# Editing a minibinder against a Leptolinea PadR protein

The starting design is an 88-residue helical minibinder that lays its third helix across the target, a transcription regulator PadR N-terminal domain-containing protein from Leptolinea.

Target sequence: MSPRKKIANTMEIMLLGLLDGEPMHGYDLFKYLSRPDGLSRVWHINQSNLYAMLDSLEQDGSLESQLIQVGNSPMRKEYHLTAEGTQRYKQWIREPVLHGRDMRQVFLAKLYFALKESSETAFELVQKQKAVTETWKREVEASMQNLNADNEFDRLVFCSRLKQISGWQEWLDDCAGSLLLNRTK

Starting design: GIEEKYKEVLSEEQLEELKENYPEALEEEYEGGAAVNMFNDLVAEKGLNLSEEEKKEKKSLFKLLYYYQKLMYGMDDVDPDKILEAVQ

Co-folded model of the target and the binder:
Amino acid sequence: MSPRKKIANTMEIMLLGLLDGEPMHGYDLFKYLSRPDGLSRVWHINQSNLYAMLDSLEQDGSLESQLIQVGNSPMRKEYHLTAEGTQRYKQWIREPVLHGRDMRQVFLAKLYFALKESSETAFELVQKQKAVTETWKREVEASMQNLNADNEFDRLVFCSRLKQISGWQEWLDDCAGSLLLNRTK
Amino acid sequence: GIEEKYKEVLSEEQLEELKENYPEALEEEYEGGAAVNMFNDLVAEKGLNLSEEEKKEKKSLFKLLYYYQKLMYGMDDVDPDKILEAVQ
């Protein structure tokens, strides 16, 4: 999946996550995503893209809508998750990202919604992500074993990747520790 | 309102391009698209008291301007509030 498609897919699933619990209008979803905190620290979506994504999600069966009218106002769509949409969202928040480039936005979105569900869901996601980072580390280390003195630039690139992985591992350890404290309270 | 320049920049050629890329922009009875949903939500949220004929007319114009901005500027620059202001 291309990075552009991955980002669009993440935005769509975030809309499913916001609808988990109760039905909402498109404008309510836009208001929520326009708040100065939470997901807005990591993700931005403009109003036109949001409405286009809702239309797409309804067409693919992840959402359903009912037309609601209050007084003389136009009829408005009120969206709710289908069983398929719920399954797609619940599965997605439990799966780690498979590539380091996805740690900055995609994983943070997963973590946000895993936390929204429970500290235990978030803790399990963090543990799965730690395991994936160990796989990345082993892959880079194996690649470095094939280098010689003539590959100094390649060595610097792999060292940079190892440092990035270490940074993520340290952060994931901090997340796990914080989530365990919340679970014991 | 939305600036009269949007209405003035729709040449015959631009209208044909709009028809090719977004035929739904000119369908008065199309109910399920993003533009219609935005229009209905904005009218309700702003408390606009429109007759049924006004809703139909303004909805059609809102759709045209929405798709025109999408065609000319892409999704990132479409401002639904300015479009709504222009159709009032």

Along binder helix 3, Ala34, Asn37 and Met38 gather around target Tyr51, while Asp41 and Glu45 meet target Tyr27 and Arg76. Binder Asn40, Val43 and Lys55 touch the target loop running from Asn72 to Met75. The binder's stretch from Met75 to Pro80 lies beside target residues Asn46 to Asn49.

All structures and rankings here are computed predictions of the interface, untested by experiment.

## 1. P80V

What happens when P80V puts valine in place of a proline in binder helix 5?

Result: The variant ranks about the same, and Pro80 stays. Either side chain rests against target Gln47, so these two small nonpolar residues seem to serve equally well.

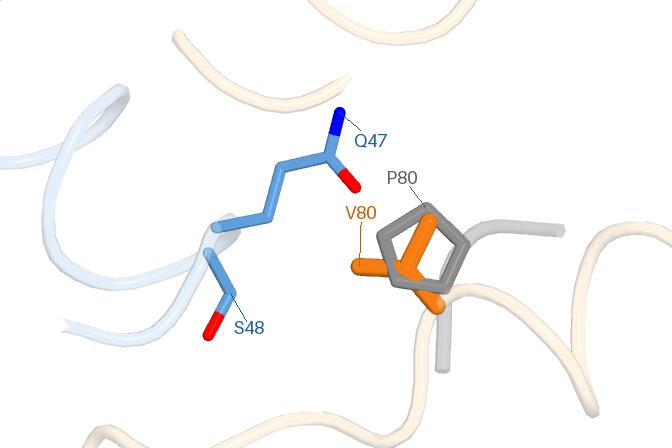
P80V beside target Gln47 and Ser48, with the old side chain in gray, the new one in orange and target residues in blue. Only one of the repeated predictions is pictured each time, with dashes for its possible hydrogen bonds; only those that persist from model to model count as bonds in the text.

## 2. N37L

How does N37L, an exchange of amide for hydrocarbon in helix 3, fare?

Result: It is a predicted loss, so Asn37 remains. Binder Asn37 lies against target Tyr51 and Lys77 and hydrogen-bonds to Tyr79. Leucine keeps the packing but has no polar side-chain group to offer Tyr79, which may explain the drop.

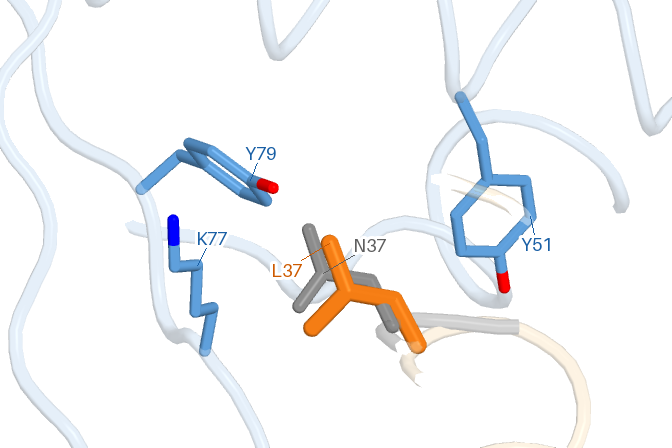
N37L with target Tyr51, Lys77 and Tyr79.

## 3. L42Y/M75V

What follows when L42Y/M75V enlarges a helix 3 side chain and shortens one in a binder loop?

Result: The pair ranks worse and is set aside. Binder Leu42 touches target Tyr27, whereas tyrosine finds no stable partner. Binder Met75 lies against target Asn49, whereas the shorter valine only grazes Asn46, Ser48 and Asn49. The hydrogen bond from binder Asn37 to target Tyr79 also disappears. Both sites lose contact, so neither edit can be blamed alone.

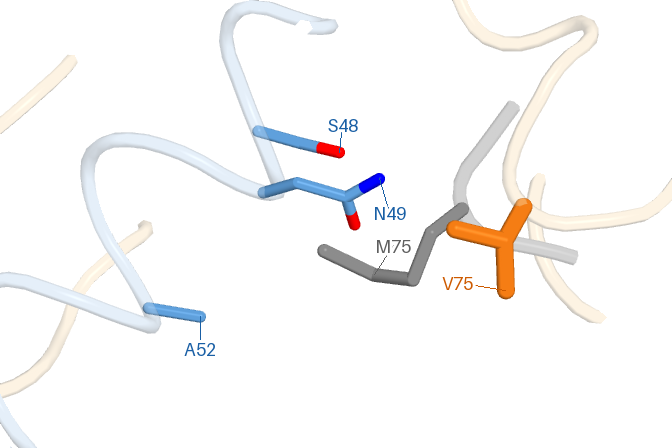
M75V with target Ser48, Asn49 and Ala52.

## 4. M38L/V78I

M38L/V78I makes conservative nonpolar swaps in helix 3 and the loop before helix 5. Does the ranking move?

Result: The variant ranks better and becomes the best design so far. Binder Leu38 meets target Gln47 and Tyr51 just as methionine does, and Ile78 keeps valine's contact with target Ser48. Binder Pro80 slips away from target Gln47. A less flexible leucine or a larger isoleucine might fit more snugly, but the contacts do not show which edit matters.

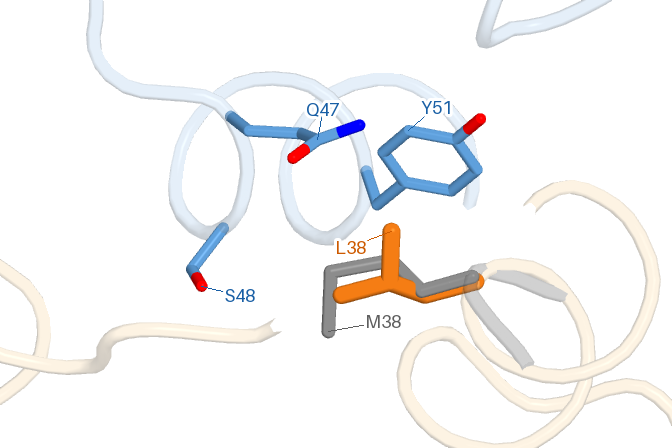
M38L with target Gln47, Ser48 and Tyr51.

## 5. P80H

With Leu38 and Ile78 in place, what does P80H do in helix 5?

Result: The edit is expected to hurt, and proline is kept. Binder Pro80 now only brushes target Gln47 and Ser48, while histidine settles against both. The added contact does not explain the loss, and it shows that touching more of the target need not raise a design's rank.

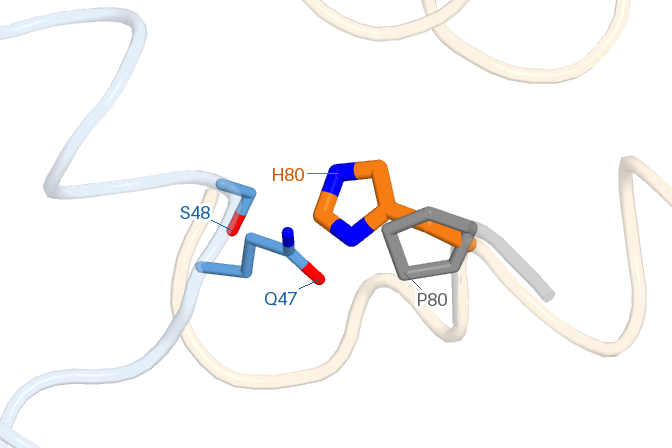
P80H with target Gln47 and Ser48.

## 6. E45R

E45R reverses a charge on helix 3. How does the design respond?

Result: It ranks far worse, so Glu45 stays. Binder Glu45 lies against target Tyr27 and forms a salt bridge with Arg76, although it is also near the negative Asp28. Arginine might seem a good partner for Asp28, yet the variant cannot be placed reliably on the target. Trading attraction to Arg76 for repulsion probably outweighs any relief near Asp28.

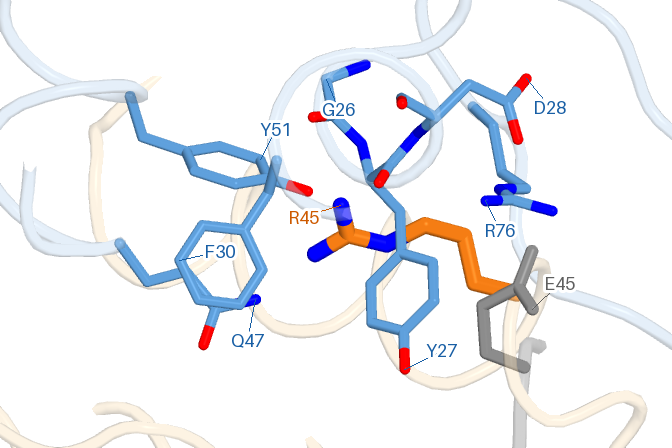
E45R overlaid on the earlier design's pose, with target residues including Tyr27, Asp28 and Arg76.

## 7. L38Q

What is the effect of L38Q, which puts a polar amide on helix 3?

Result: The predicted loss is large, and Leu38 is retained. Binder Leu38 nestles against target Gln47 and Tyr51. Glutamine still touches Tyr51 and adds a hydrogen bond to target Ser48, but gives up Gln47. Since methionine also fits here, the site appears to prefer nonpolar side chains. The new bond may not repay the cost of stripping water from an amide.

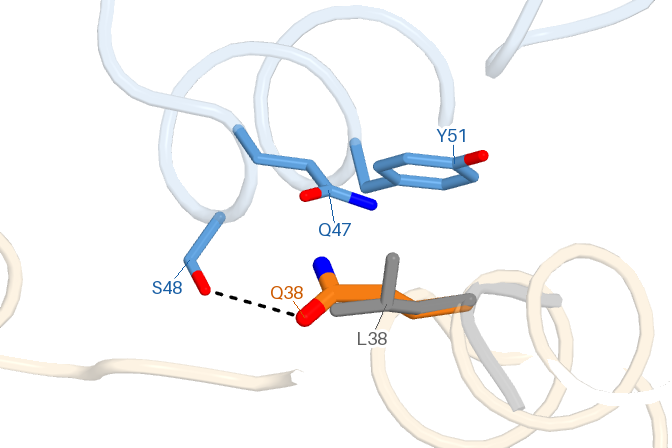
L38Q with target Gln47, Ser48 and Tyr51.

## 8. D76F

D76F replaces an acid with an aromatic ring in the loop before helix 5. Where does it rank?

Result: It falls far below the best design so far and is dropped. Binder Asp76 hydrogen-bonds to target Asn49 through its side chain and to Asn46 through its backbone. Phenylalanine makes no lasting contact, and neighbouring binder Met75 loses its hold on target Ser48 and Asn49. Binder Pro80 regains target Gln47, evidently without compensating. Aspartate may help position this whole loop.

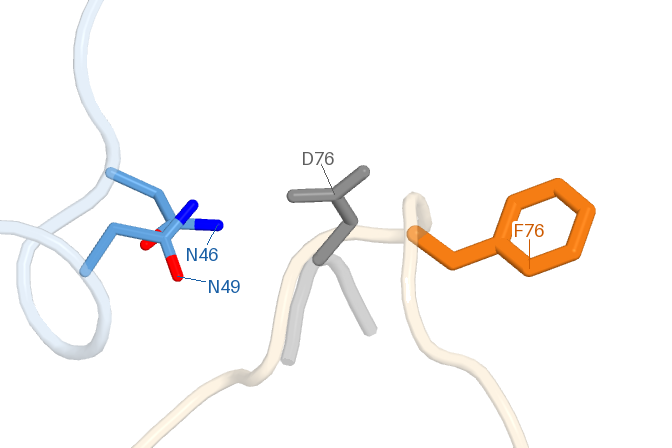
D76F with target Asn46 and Asn49.

## 9. D41S

What comes of D41S, which places a small neutral side chain on helix 3?

Result: The edit is expected to hurt badly, so Asp41 remains. Binder Asp41 fits against target Tyr27, Tyr51 and Arg76, hydrogen-bonding to the Tyr27 backbone and to Tyr51 while forming a salt bridge with Arg76. With serine, no dependable binding arrangement is predicted. Serine lacks the charge and is probably too short to link these partners.

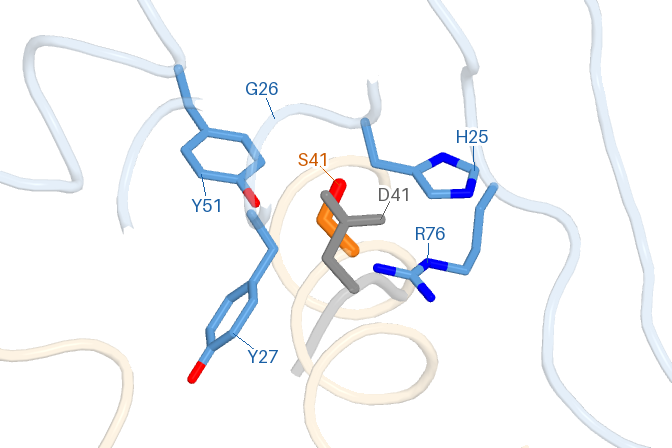
D41S superimposed on the earlier design's pose, with target His25, Gly26, Tyr27, Tyr51 and Arg76.

## 10. K55Y

K55Y exchanges a flexible, charged side chain in helix 4 for an aromatic one. What is the outcome?

Result: This is a predicted gain, and Tyr55 joins the best design so far. Binder Lys55 hydrogen-bonds to the backbone of target Asn72, whereas tyrosine leans on target Pro74. Aromatic rings pair well with proline rings, and that packing may be worth more than a hydrogen bond from a mobile lysine.

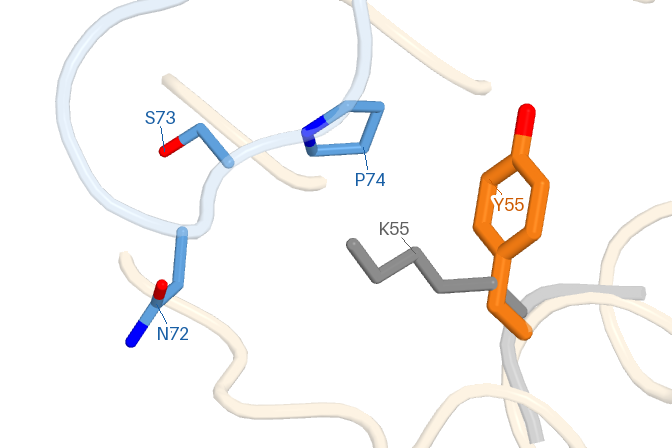
K55Y with target Asn72, Ser73 and Pro74.

## 11. E45K

How does E45K, a lysine on helix 3, fare in the design carrying Tyr55?

Result: It brings a large predicted loss and is not kept. Binder Glu45's salt bridge to target Arg76 is no longer possible, and the binder's placement becomes uncertain. Lysine and arginine behave alike here, which points to charge as a likelier cause than shape.

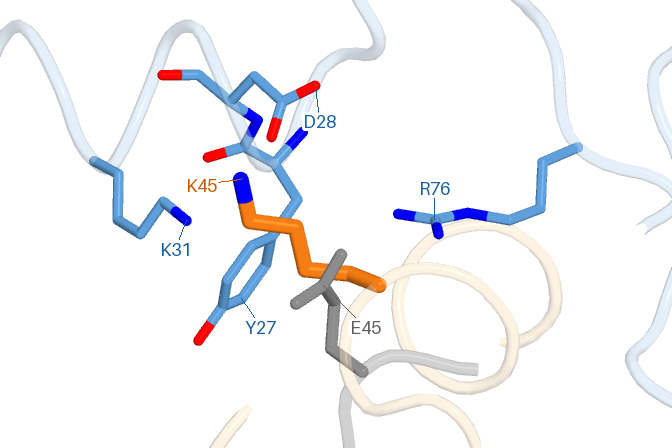
E45K overlaid on the earlier design's pose, with target Tyr27, Asp28, Lys31 and Arg76.

## 12. V36D/L38M

V36D/L38M adds an acid to helix 3 and restores its original methionine. What do they do together?

Result: The variant ranks worse, leaving Val36 and Leu38 in place. Binder position 36 has no consistent target partner as either valine or aspartate. Met38 keeps target Tyr51 but touches Ser48 instead of Gln47. The result fits a preference for leucine, but aspartate is a poor helix former and could unsettle the binder itself. The two effects cannot be separated.

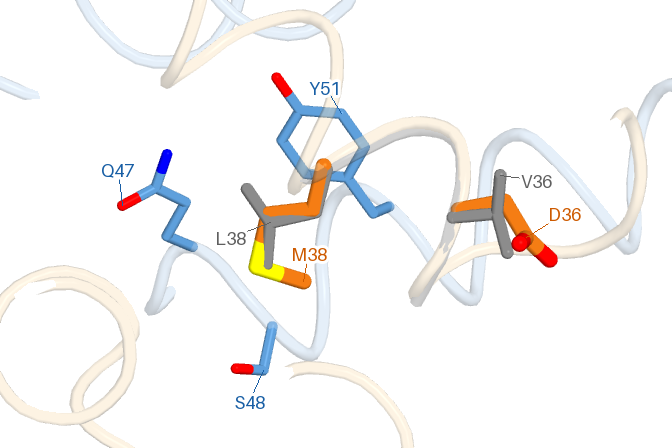
V36D/L38M with target Gln47, Ser48 and Tyr51.

## 13. D41N

What happens when D41N turns a helix 3 acid into its matching amide?

Result: The design ranks far worse, and Asp41 is kept. Asparagine is nearly the same size as aspartate, yet it yields no trustworthy placement on the target. Taken with D41S, this suggests that the site needs the carboxylate itself, which can pair with target Arg76 while accepting hydrogen bonds from Tyr51 and the Tyr27 backbone.

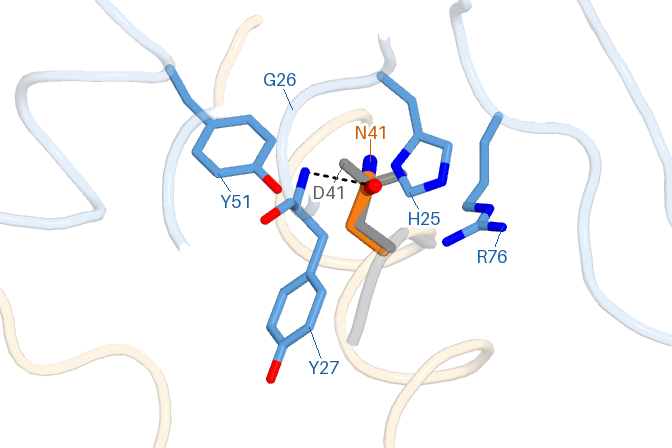
D41N with target His25, Gly26, Tyr27, Tyr51 and Arg76.

## 14. N40F/P80Q

N40F/P80Q puts a ring on helix 3 and an amide on helix 5. How does the pair compare?

Result: A large loss is predicted, and neither edit is carried forward. Binder Phe40 still touches target Pro74 but cannot make Asn40's hydrogen bond to the backbone of target Met75. Binder Val43 also loses contact with Pro74. Gln80, meanwhile, gains packing and a hydrogen bond with target Gln47. A disturbed grip on the target loop is a plausible cause, though Gln80 may contribute, given that histidine there also ranks worse.

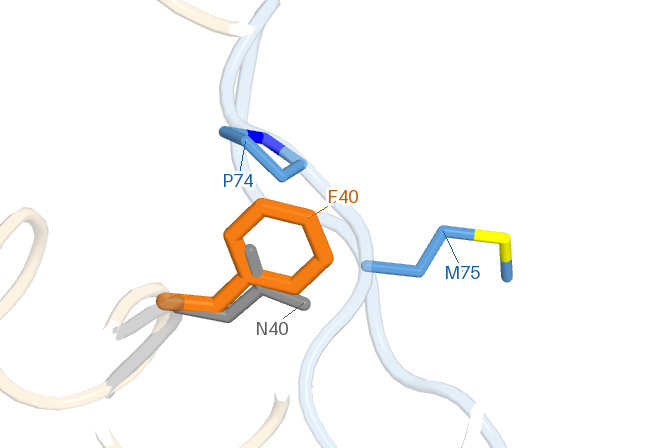
N40F with target Pro74 and Met75.

## 15. A34M

What does A34M do by lengthening a small side chain on helix 3?

Result: It is expected to hurt, so Ala34 stays. Alanine touches target Tyr51, and methionine reaches Ala52 as well. The hydrogen bond from binder Asn37 to target Tyr79, absent from the best design so far, also returns. These gains leave the lower rank unexplained, though crowding is one possibility.

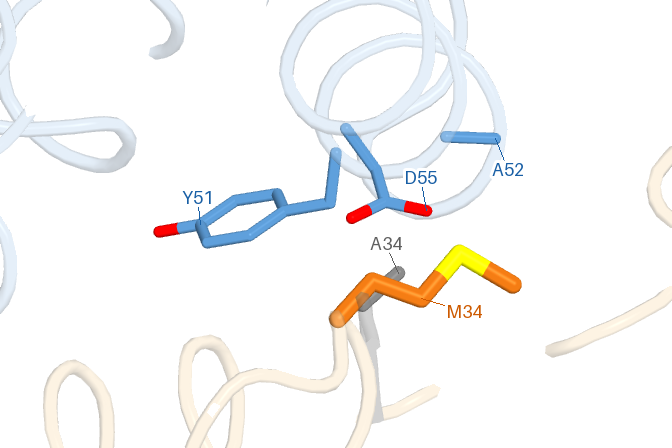
A34M with target Tyr51, Ala52 and Asp55.

## 16. Y66H

Y66H swaps one ring for a smaller one in helix 4. What is the effect?

Result: The edit is expected to help and is carried forward. Binder Tyr66 rests against target Ser48, whereas histidine hydrogen-bonds to it. Nearby, the backbone hydrogen bond to target Asn46 passes from binder Asp76 to Ile78. A ring nitrogen may suit the serine hydroxyl better than plain packing does, and the loop's adjustment may also contribute.

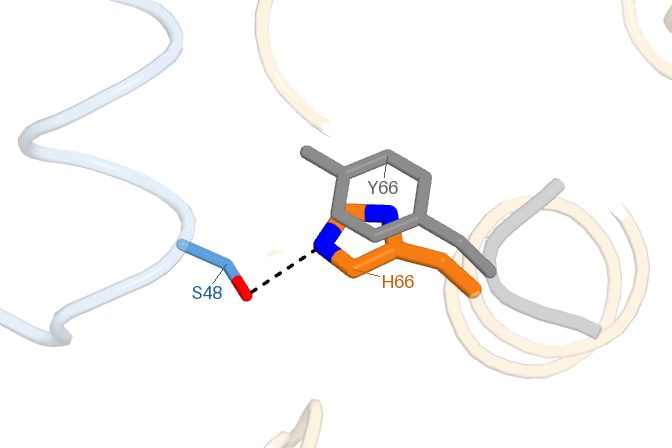
Y66H with target Ser48.

## The final design and what this target wants

The overall best design carries M38L/K55Y/Y66H/V78I. It ranks far better than the start, and its interface is predicted with confidence.

Final design: GIEEKYKEVLSEEQLEELKENYPEALEEEYEGGAAVNLFNDLVAEKGLNLSEEEYKEKKSLFKLLHYYQKLMYGMDDIDPDKILEAVQ

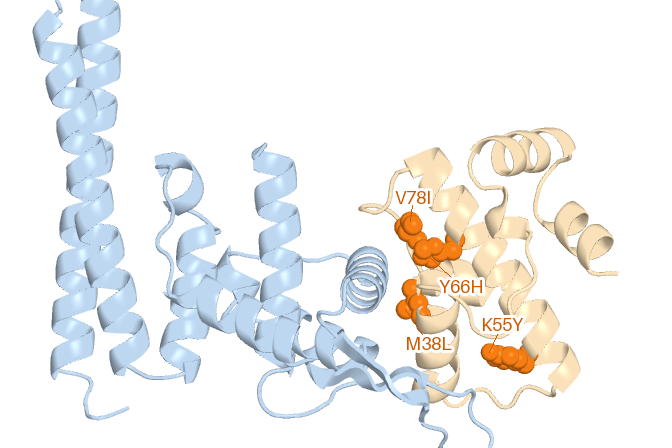
The whole final complex, with the target in pale blue, the binder in pale orange and side chains that differ from the start as orange spheres.

The predictions favor an interface built on helix 3, with acidic side chains at binder positions 41 and 45 facing target Arg76 and Tyr27. Around target Tyr51, they favor a small Ala34, a polar Asn37 and a nonpolar residue such as leucine at position 38.

At the target's Pro74 loop, the preferred design combines the aromatic binder Tyr55 with Val43 and a hydrogen-bonding Asn40. At target Asn46 to Asn49, it offers hydrogen bonds from binder His66, Asp76 and the Ile78 backbone, with nonpolar packing from Met75 and Ile78.

The predictions weigh most heavily against a positive charge at binder position 45, a neutral replacement for Asp41, glutamine at 38 and phenylalanine at 76. The N40F/P80Q pair fares similarly. They also disfavor leucine at 37, and both methionine at 34 and histidine at 80 despite the extra contact those two make.